# Shaping a minibinder against an SRPBCC domain protein

The surface our binder covers is mostly helical, rich in methionine and bordered by lysines and arginines. It belongs to an SRPBCC domain-containing protein from Alphaproteobacteria. The structures and outcomes we will discuss all come from computation, and none has been measured in an assay.

Here is the target: MDEFDRQMWRVVIAAPIETVWNILVQTDEVLPFLFGATCQTEDGLHVGKPMRMVSKDGKHVIAYGEVLEFSPPHRFSHAINFAMVSDEPPARTTYELVEVAGGTELTLTSQALAGTKTAKMSKSGQYIVDNLKAVVETGRPTFGGRMMLRMSPIMSLMTPRRCRVADWPLSRVPLAGGGTMA

And here is the starting minibinder, 93 residues long: QTLDDIRFDLQFFNQDPASDDSFNSPDDDDDDDEEFLKEFDVILKKLDKLAELLVDDDDELYEENKDEIKKLVDEVKKEMKELAEKVKEERKQ

The two are predicted to dock like this:
């Protein structure tokens, strides 16, 4: 029986839920809370449709997956594979927003098959929630987020050629319940 | 250790330092952040050297430079930890 790693990160963001949601689900914008990546889609975030996360310089696909749930302004989940990681099942990422005293509670959950490279790459949830909070509350990322943005061009130079955007059109993203790319 | 292994490790390593609590505190005073970013720029120069040595998926270039690559990776890791400690110490004040 396969065992899944499940991790959860939680933060309260001092802003209305719609403000947090609108920043979280931006497409075609550099997202400091997602390591400087840009979310790209065919025609928006829609259940059953593909998405990909592209590096800040537009040259590489970092990650890709099917949109699994999209219920504004409360819940967004998607499958995720990393383009540099071959032959692994997808992980699942879930964002949940709830109105609370003091603002909006964000819960980020990651579920991945234990012992995989995908699971190892899915452990950065604290960075994501802290930087979404910082961007919403102050208009800019944390110091760590600013470091990641400065690193991005150099990391691009070290990214394997197999991750180039030409090799990962949105039509290649496996669909129908987060199917596996072989 | 292969070229792919090093590239995977560098992606993981860079995510891990950026996730350090001292770097992602919701803390207040950002005047010091520009000074710390200048210190980080010194580390970035070493990452530039790593990128030159790891370019083009060239296994032969990697094998020729394996010792220098390991040295640079170790130096970057050490310097990032030192930077994190400096940020942590400054924010205690």
């Amino acid at each position: 029986m396969d065992e899944f790693d499940r991790q959860m990160w939680r933060v309260v963001i001092a802003a209305p839920i719609e403000t947090v949601w609108n920043i979280l689900v931006q497409t075609d914008e550099v997202l400091p809370f997602l390591f400087g990546a840009t979310c790209q889609t065919e025609d928006g975030l829609h259940v059953g449709k593909p998405m990909r996360m592209v590096s800040k310089d537009g040259k590489h696909v970092i990650a890709y997956g099917e949109v699994l749930e999209f219920s504004p302004p409360h819940r967004f989940s998607h499958a995720i594979n990393f383009a540099m990681v071959s032959d692994e099942p997808p992980a699942r990422t879930t964002y949940e927003l709830v109105e609370v005293a003091g603002g909006t509670e964000l819960t980020l959950t990651s579920q991945a098959l234990a012992g995989t490279k995908t699971a190892k790459m899915s452990k950065s949830g604290q960075y994501i929630v802290d930087n979404l909070k910082a961007v919403v509350e102050t208009g800019r990322p944390t110091f760590g987020g600013r470091m990641m943005l400065r690193m991005s061009p150099i990391m691009s130079l070290m990214t394997p050629r197999r991750c180039r955007v030409a090799d990962w059109p949105l039509s290649r993203v496996p669909l129908a319940g987060g199917g596996t790319m072989a | 250790q292969t070229l792919d292994d090093i590239r995977f490790d560098l992606q993981f390593f860079n995510q891990d330092p950026a996730s350090d609590d001292s770097f992602n505190s919701p803390d207040d005073d950002d005047d010091d952040d520009e000074e710390f970013l200048k210190e980080f720029d010194v580390i970035l120069k070493k990452l530039d050297k790593l990128a030159e040595l790891l370019v083009d998926d060239d296994d032969e270039l990697y094998e020729e430079n394996k010792d220098e690559i390991k040295k640079l990776v170790d130096e970057v890791k050490k310097e990032m930890k030192e930077l994190a400690e400096k940020v942590k110490e400054e924010r205690k004040q």

The binder's first helix lies against target residues including M84, M121 and M158. A long acidic loop passes target F143, and the second helix follows the target from there through M147, M151 and I154. The third helix touches target M147. We compare each variant with the best design so far, which we call the template.

## L10Y

When L10Y is introduced into the template, predicted binding declines. Binder L10, in the first helix, rests against target M158. Tyrosine keeps that contact and finds no new partner, while binder D57 stops leaning on target R161. A rigid ring with a polar tip may fit here less comfortably than leucine, though the contacts leave the cause open. We keep L10.

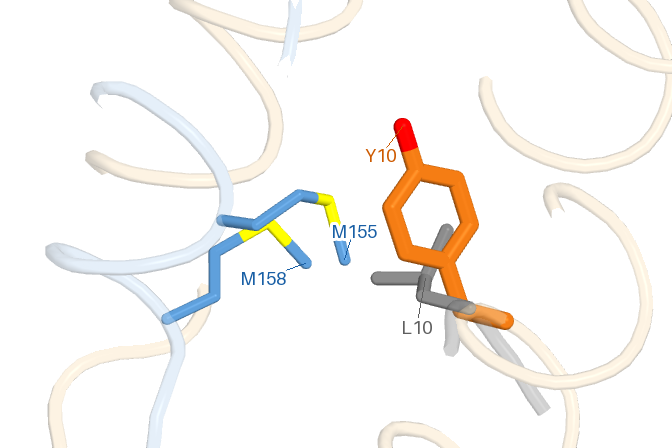
L10Y beside target M155 and M158, with the old side chain in gray, the new one in orange and target residues in blue. These views use one predicted model apiece and draw its polar contacts as dashes; the description keeps to bonds found in a majority of the models.

## D5S

Set against the template, D5S is predicted to be equivalent. Neither aspartate nor serine at this first-helix position holds a steady contact with the target, so the charge seems dispensable. Binder D57 again loses its packing against target R161, which suggests that this loss alone does not explain the previous result. The template stays.

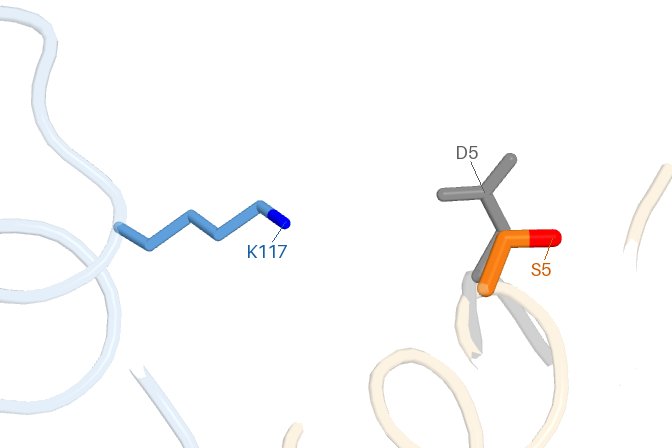
D5S with target K117.

## Q15K

Q15K probably leaves the binder holding the target just as tightly, according to the prediction. Binder Q15, in the first helix, makes a hydrogen bond to target S124. Lysine gives that up and lies against target F35 instead. Among the shifts elsewhere, binder D5 gains a salt bridge to target K117 and binder L44 loses touch with target R150. Gains and losses appear to cancel, and we keep Q15.

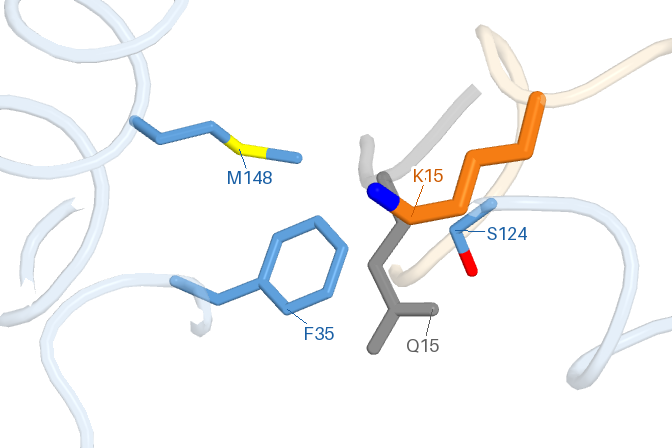
Q15K with target F35, S124 and M148, the old binder laid onto the new pose.

## R7H+L50F

With R7H+L50F in the template, modelled binding weakens. In the first helix, histidine does what binder R7 did, touching target M158 and P160 and hydrogen bonding to the M158 backbone. In the second helix, binder L50 only grazes M158, whereas phenylalanine settles against it.

But nearby binder residues each lose a partner: L47 loses target M151, D48 loses I154, and A51 loses M158. The ring may be displacing the helix, although we cannot separate the two swaps. Neither is kept.

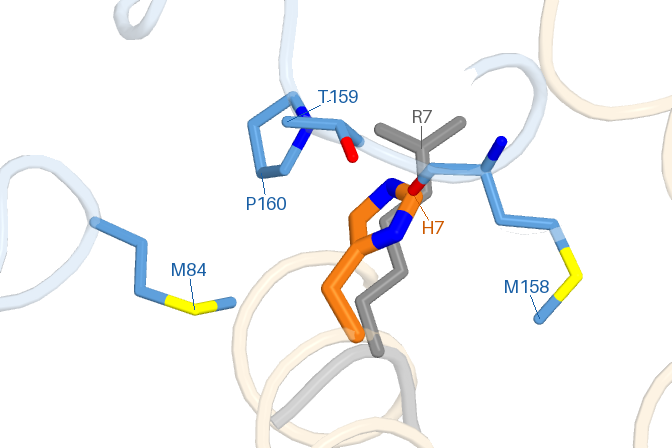
R7H with target M84, M158, T159 and P160.

## D33Y

Compared with the template, D33Y comes out about even in predicted binding. Binder D33, in the loop, touches target F143 and forms a salt bridge with R146. Tyrosine retains the F143 contact but has no charge to offer the arginine. Binder D30 pairs with R146 instead, so the acidic loop may have enough spare charge to compensate. We stay with D33.

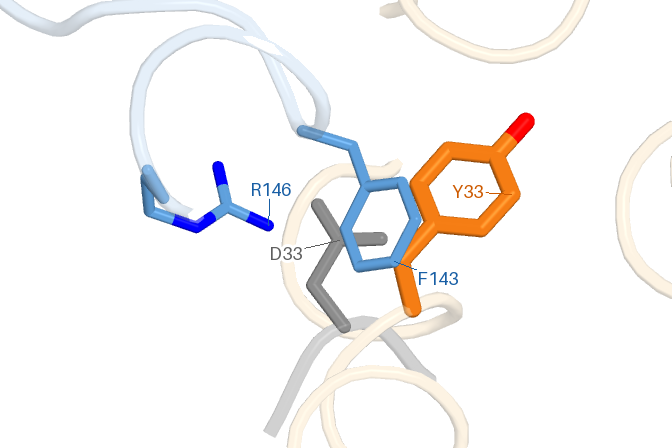
D33Y with target F143 and R146.

## S19A

We expect S19A to leave the binder's grip much as it was. Binder S19, in the loop, just brushes target S124 and Y127, and alanine has no steady partner. Elsewhere, binder Q11 gains hydrogen bonds to target T159 and the M155 backbone, while binder N24 loses its bond to target N131. The serine hydroxyl seems to matter little, and the template is unchanged.

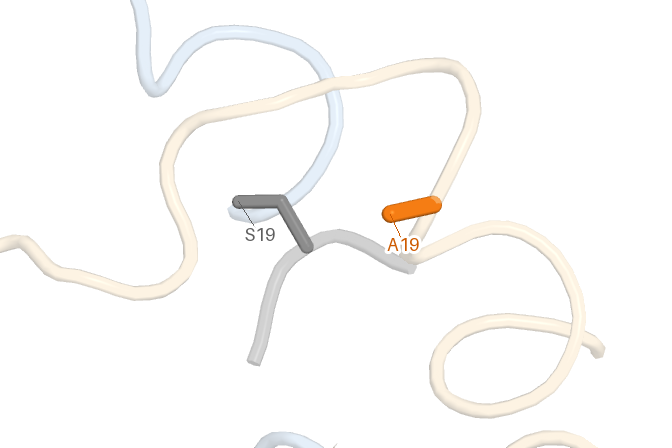
S19A, with the old binder laid onto the new pose and no target residue close enough to draw.

## L37M

When L37M goes into the template, predicted binding improves. Binder L37, in the second helix, sits against target F143 and R150. Methionine keeps both and also reaches R146 and M147. Its longer, unbranched side chain can plausibly thread among these residues, using the hydrocarbon stems of the arginines as a packing surface. We carry L37M forward.

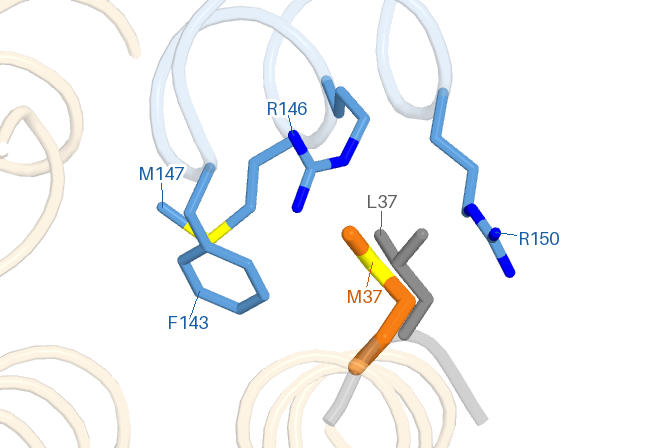
L37M among target F143, R146, M147 and R150.

## R7K

Against this new template, R7K is predicted to bind better. Lysine preserves binder R7's packing against target M158 and P160 but gives up the hydrogen bond to the M158 backbone. Binder L10 also loses contact with M158 in this model. So the contacts do not explain the gain, though they suggest that the hydrogen bond is expendable. R7K joins the template.

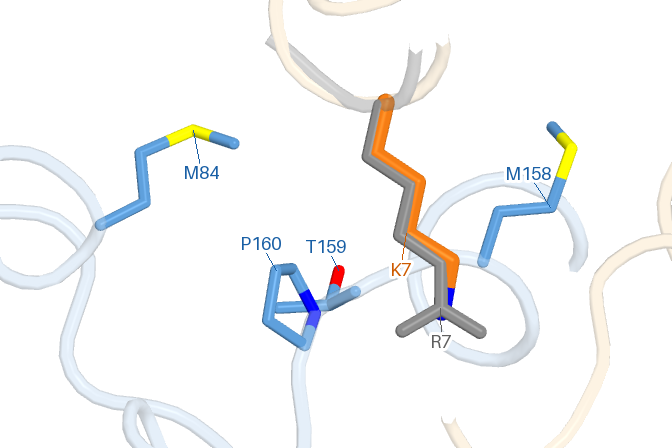
R7K with target M84, M158, T159 and P160.

## F12L+N24Q

Together, F12L+N24Q probably tighten binding, the prediction tells us. In the current template, binder F12 in the first helix touches target M148; leucine lies against K120 and M121 instead. In the loop, glutamine preserves binder N24's hydrogen bonds to target N131 and T142 and its contact with D130, while trading packing against T142 for Y127.

Binder Q15 also settles against target M121 and bonds to its backbone. Perhaps the smaller leucine seats the helix better, or the longer amide suits the loop. The swaps share the credit, and we carry both forward.

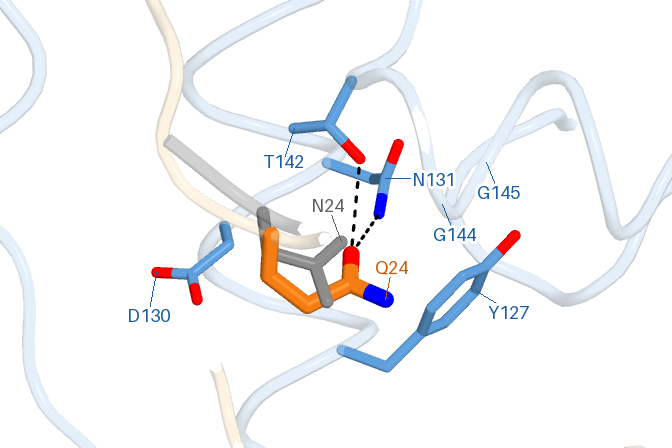
N24Q with target Y127, D130, N131, T142, G144 and G145.

## F23L

When F23L enters the template, computed binding holds steady. Binder F23, in the loop, covers target F143, G144 and M147, with a backbone hydrogen bond to G144. Leucine retains only the packing against G144. Meanwhile, binder F13 and P17 come into contact with target M151, which may make up for the missing ring. We keep F23.

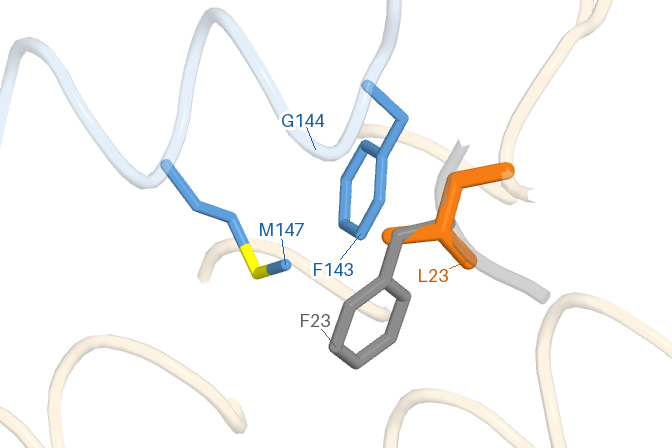
F23L with target F143, G144 and M147.

## L47M

Next to the template, L47M is a predicted tie. Binder L47, in the second helix, rests on target M151 and I154, and methionine does the same. Binder N14 also picks up M151. Either nonpolar side chain appears to suit this patch, and unlike at position 37, methionine reaches no new partners. L47 stays.

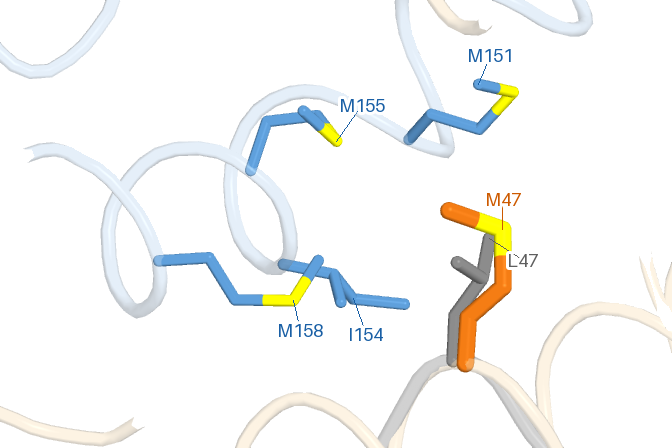
L47M with target M151, I154, M155 and M158.

## A51I

A51I is expected to leave the binder holding the target far less tightly. Binder A51, in the second helix, nestles against target L157 and M158. Isoleucine keeps these and adds I154, but binder D48 loses I154 and binder P26 loses target K133.

The likely reading is that the helix runs too close to the target here to accommodate a bulky, beta-branched side chain. Notice that touching more residues need not mean fitting better. We keep the alanine.

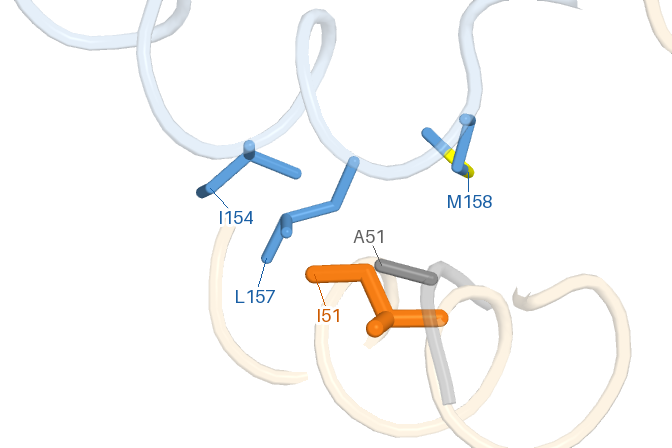
A51I with target I154, L157 and M158.

## F8Y+L50E

When F8Y+L50E is introduced, predicted binding falls sharply. In the template, binder F8 in the first helix is surrounded by target M84, V85, K117, K120 and M121, while binder L50 in the second helix only skims M158. The variant cannot be placed reliably on the target, so we have no new contacts to read.

Tyrosine might force a hydroxyl into a nonpolar pocket, and glutamate might put a charge where the binder needs hydrophobic packing. Either or both could be responsible, and both are dropped.

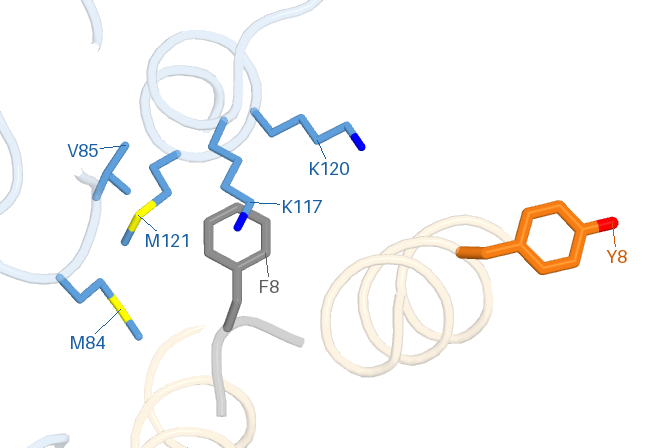
F8Y with target M84, V85, K117, K120 and M121, the variant laid onto the earlier design's pose.

## Q11R+A84I

Relative to the template, Q11R+A84I is predicted to bind worse. Binder Q11, in the first helix, touches target M84, and arginine extends to M121 as well. Binder position 84, in the third helix, has no steady target contact as alanine or isoleucine.

Elsewhere, binder Q15 loses its packing against target M121, binder D4 its salt bridge to R162, and binder F23 its backbone bond to G144. Arginine may crowd its neighbors, or isoleucine may disturb the binder's own fold. We take neither.

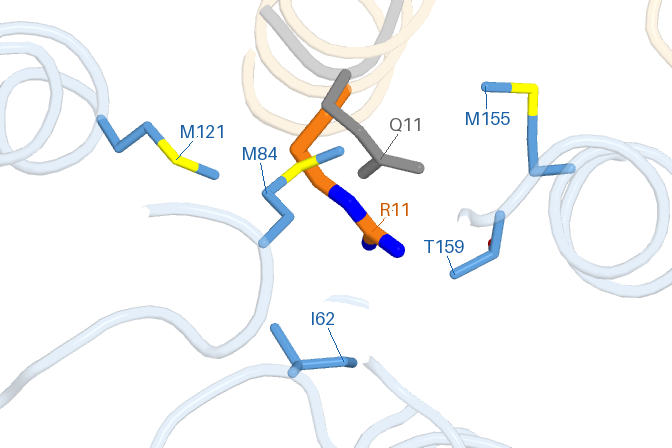
Q11R with target I62, M84, M121, M155 and T159.

## D33E+F36Y

D33E+F36Y probably leaves binding as tight as before, going by the model. Binder D33 has no steady partner in the current template, whereas the longer glutamate forms salt bridges with target R140 and R146 and touches F143. At the start of the second helix, tyrosine meets F143 just as binder F36 does, and binder P26 slips away from target K133. Exposed salt bridges compete with water, which may be why these bring no net gain. The template stands.

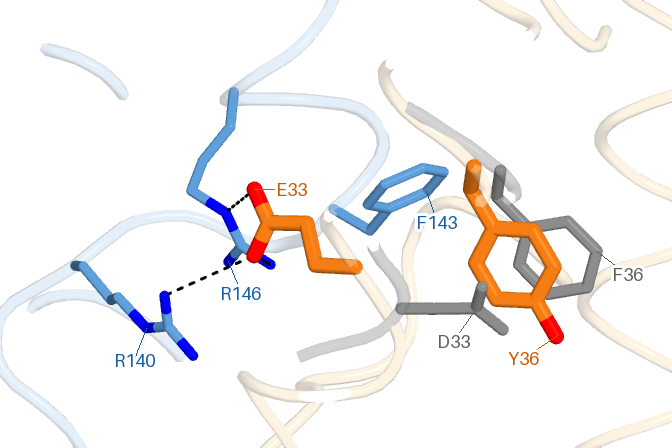
D33E+F36Y with target R140, F143 and R146.

## V87T

With V87T introduced, predicted binding stays about level. Binder V87, in the third helix, makes only glancing contact with target F143, and the similarly shaped but polar threonine makes no steady contact. Other pairings reshuffle: binder D31 gains a salt bridge to target R146, while binder D41 loses one to R150. The position seems peripheral, and we keep valine.

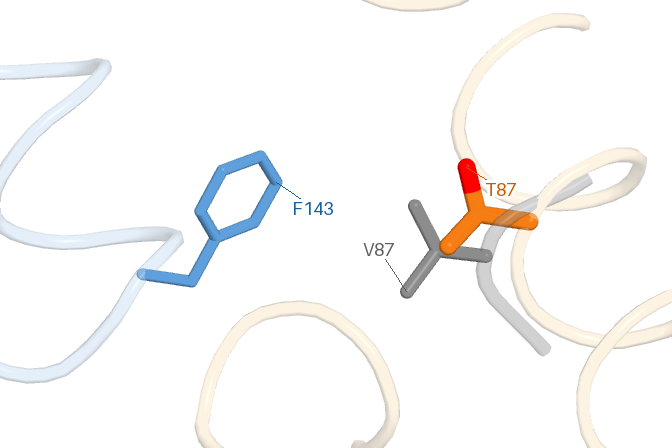
V87T with target F143.

## D31N

Compared with the template, D31N is predicted to perform about the same. Neither binder D31 nor asparagine engages the target steadily from this loop position, although binder Q24 loses its contact with target Y127. Removing one charge from so acidic a loop apparently costs little. We leave D31 in place.

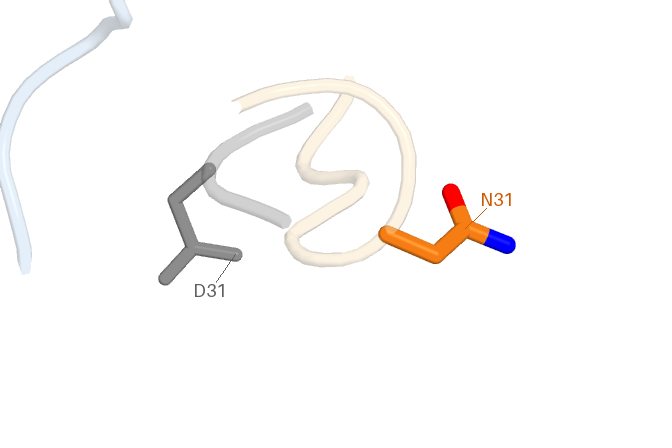
D31N, with the old binder laid onto the new pose and no target residue close enough to draw.

## R7K+F12L+N24Q+L37M

Our best design carries R7K+F12L+N24Q+L37M. It is predicted to bind far better than the starting design, and its interface is modelled with confidence.

Here is its sequence: QTLDDIKFDLQLFNQDPASDDSFQSPDDDDDDDEEFMKEFDVILKKLDKLAELLVDDDDELYEENKDEIKKLVDEVKKEMKELAEKVKEERKQ

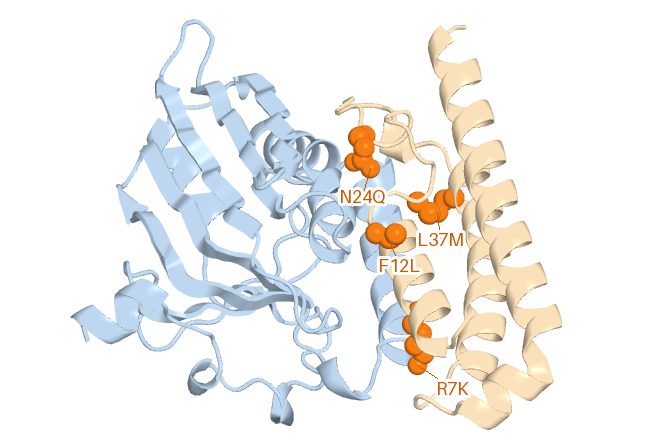
The whole final complex, with the target in pale blue, the binder in pale orange and the side chains that differ from the start as orange spheres.

So what does this target want? The predictions favor well-fitted nonpolar side chains along its methionine-rich surface. In the binder's first helix, that means phenylalanine at 8 against target M84, V85 and M121, leucine at 10, and lysine at 7 lying along target M158 and P160. Leucine at 12 is favored together with glutamine at loop position 24, which bonds to target N131 and T142.

In the second helix, the models favor flexible methionine at 37 beside target F143 and R150, leucine or methionine at 47, and small alanine at 51. Binder F40 and L44 cover the stretch from target M147 to I154, while binder D4, D41 and D56 pair with target R162, R150 and R161, though these positions were never varied.

The predictions argue against isoleucine at 51, tyrosine at 10, and the pairs F8Y+L50E, R7H+L50F and Q11R+A84I. The swaps tried at the acidic loop's edge change little. Above all, they caution against adding bulk where the helices already lie close to the target.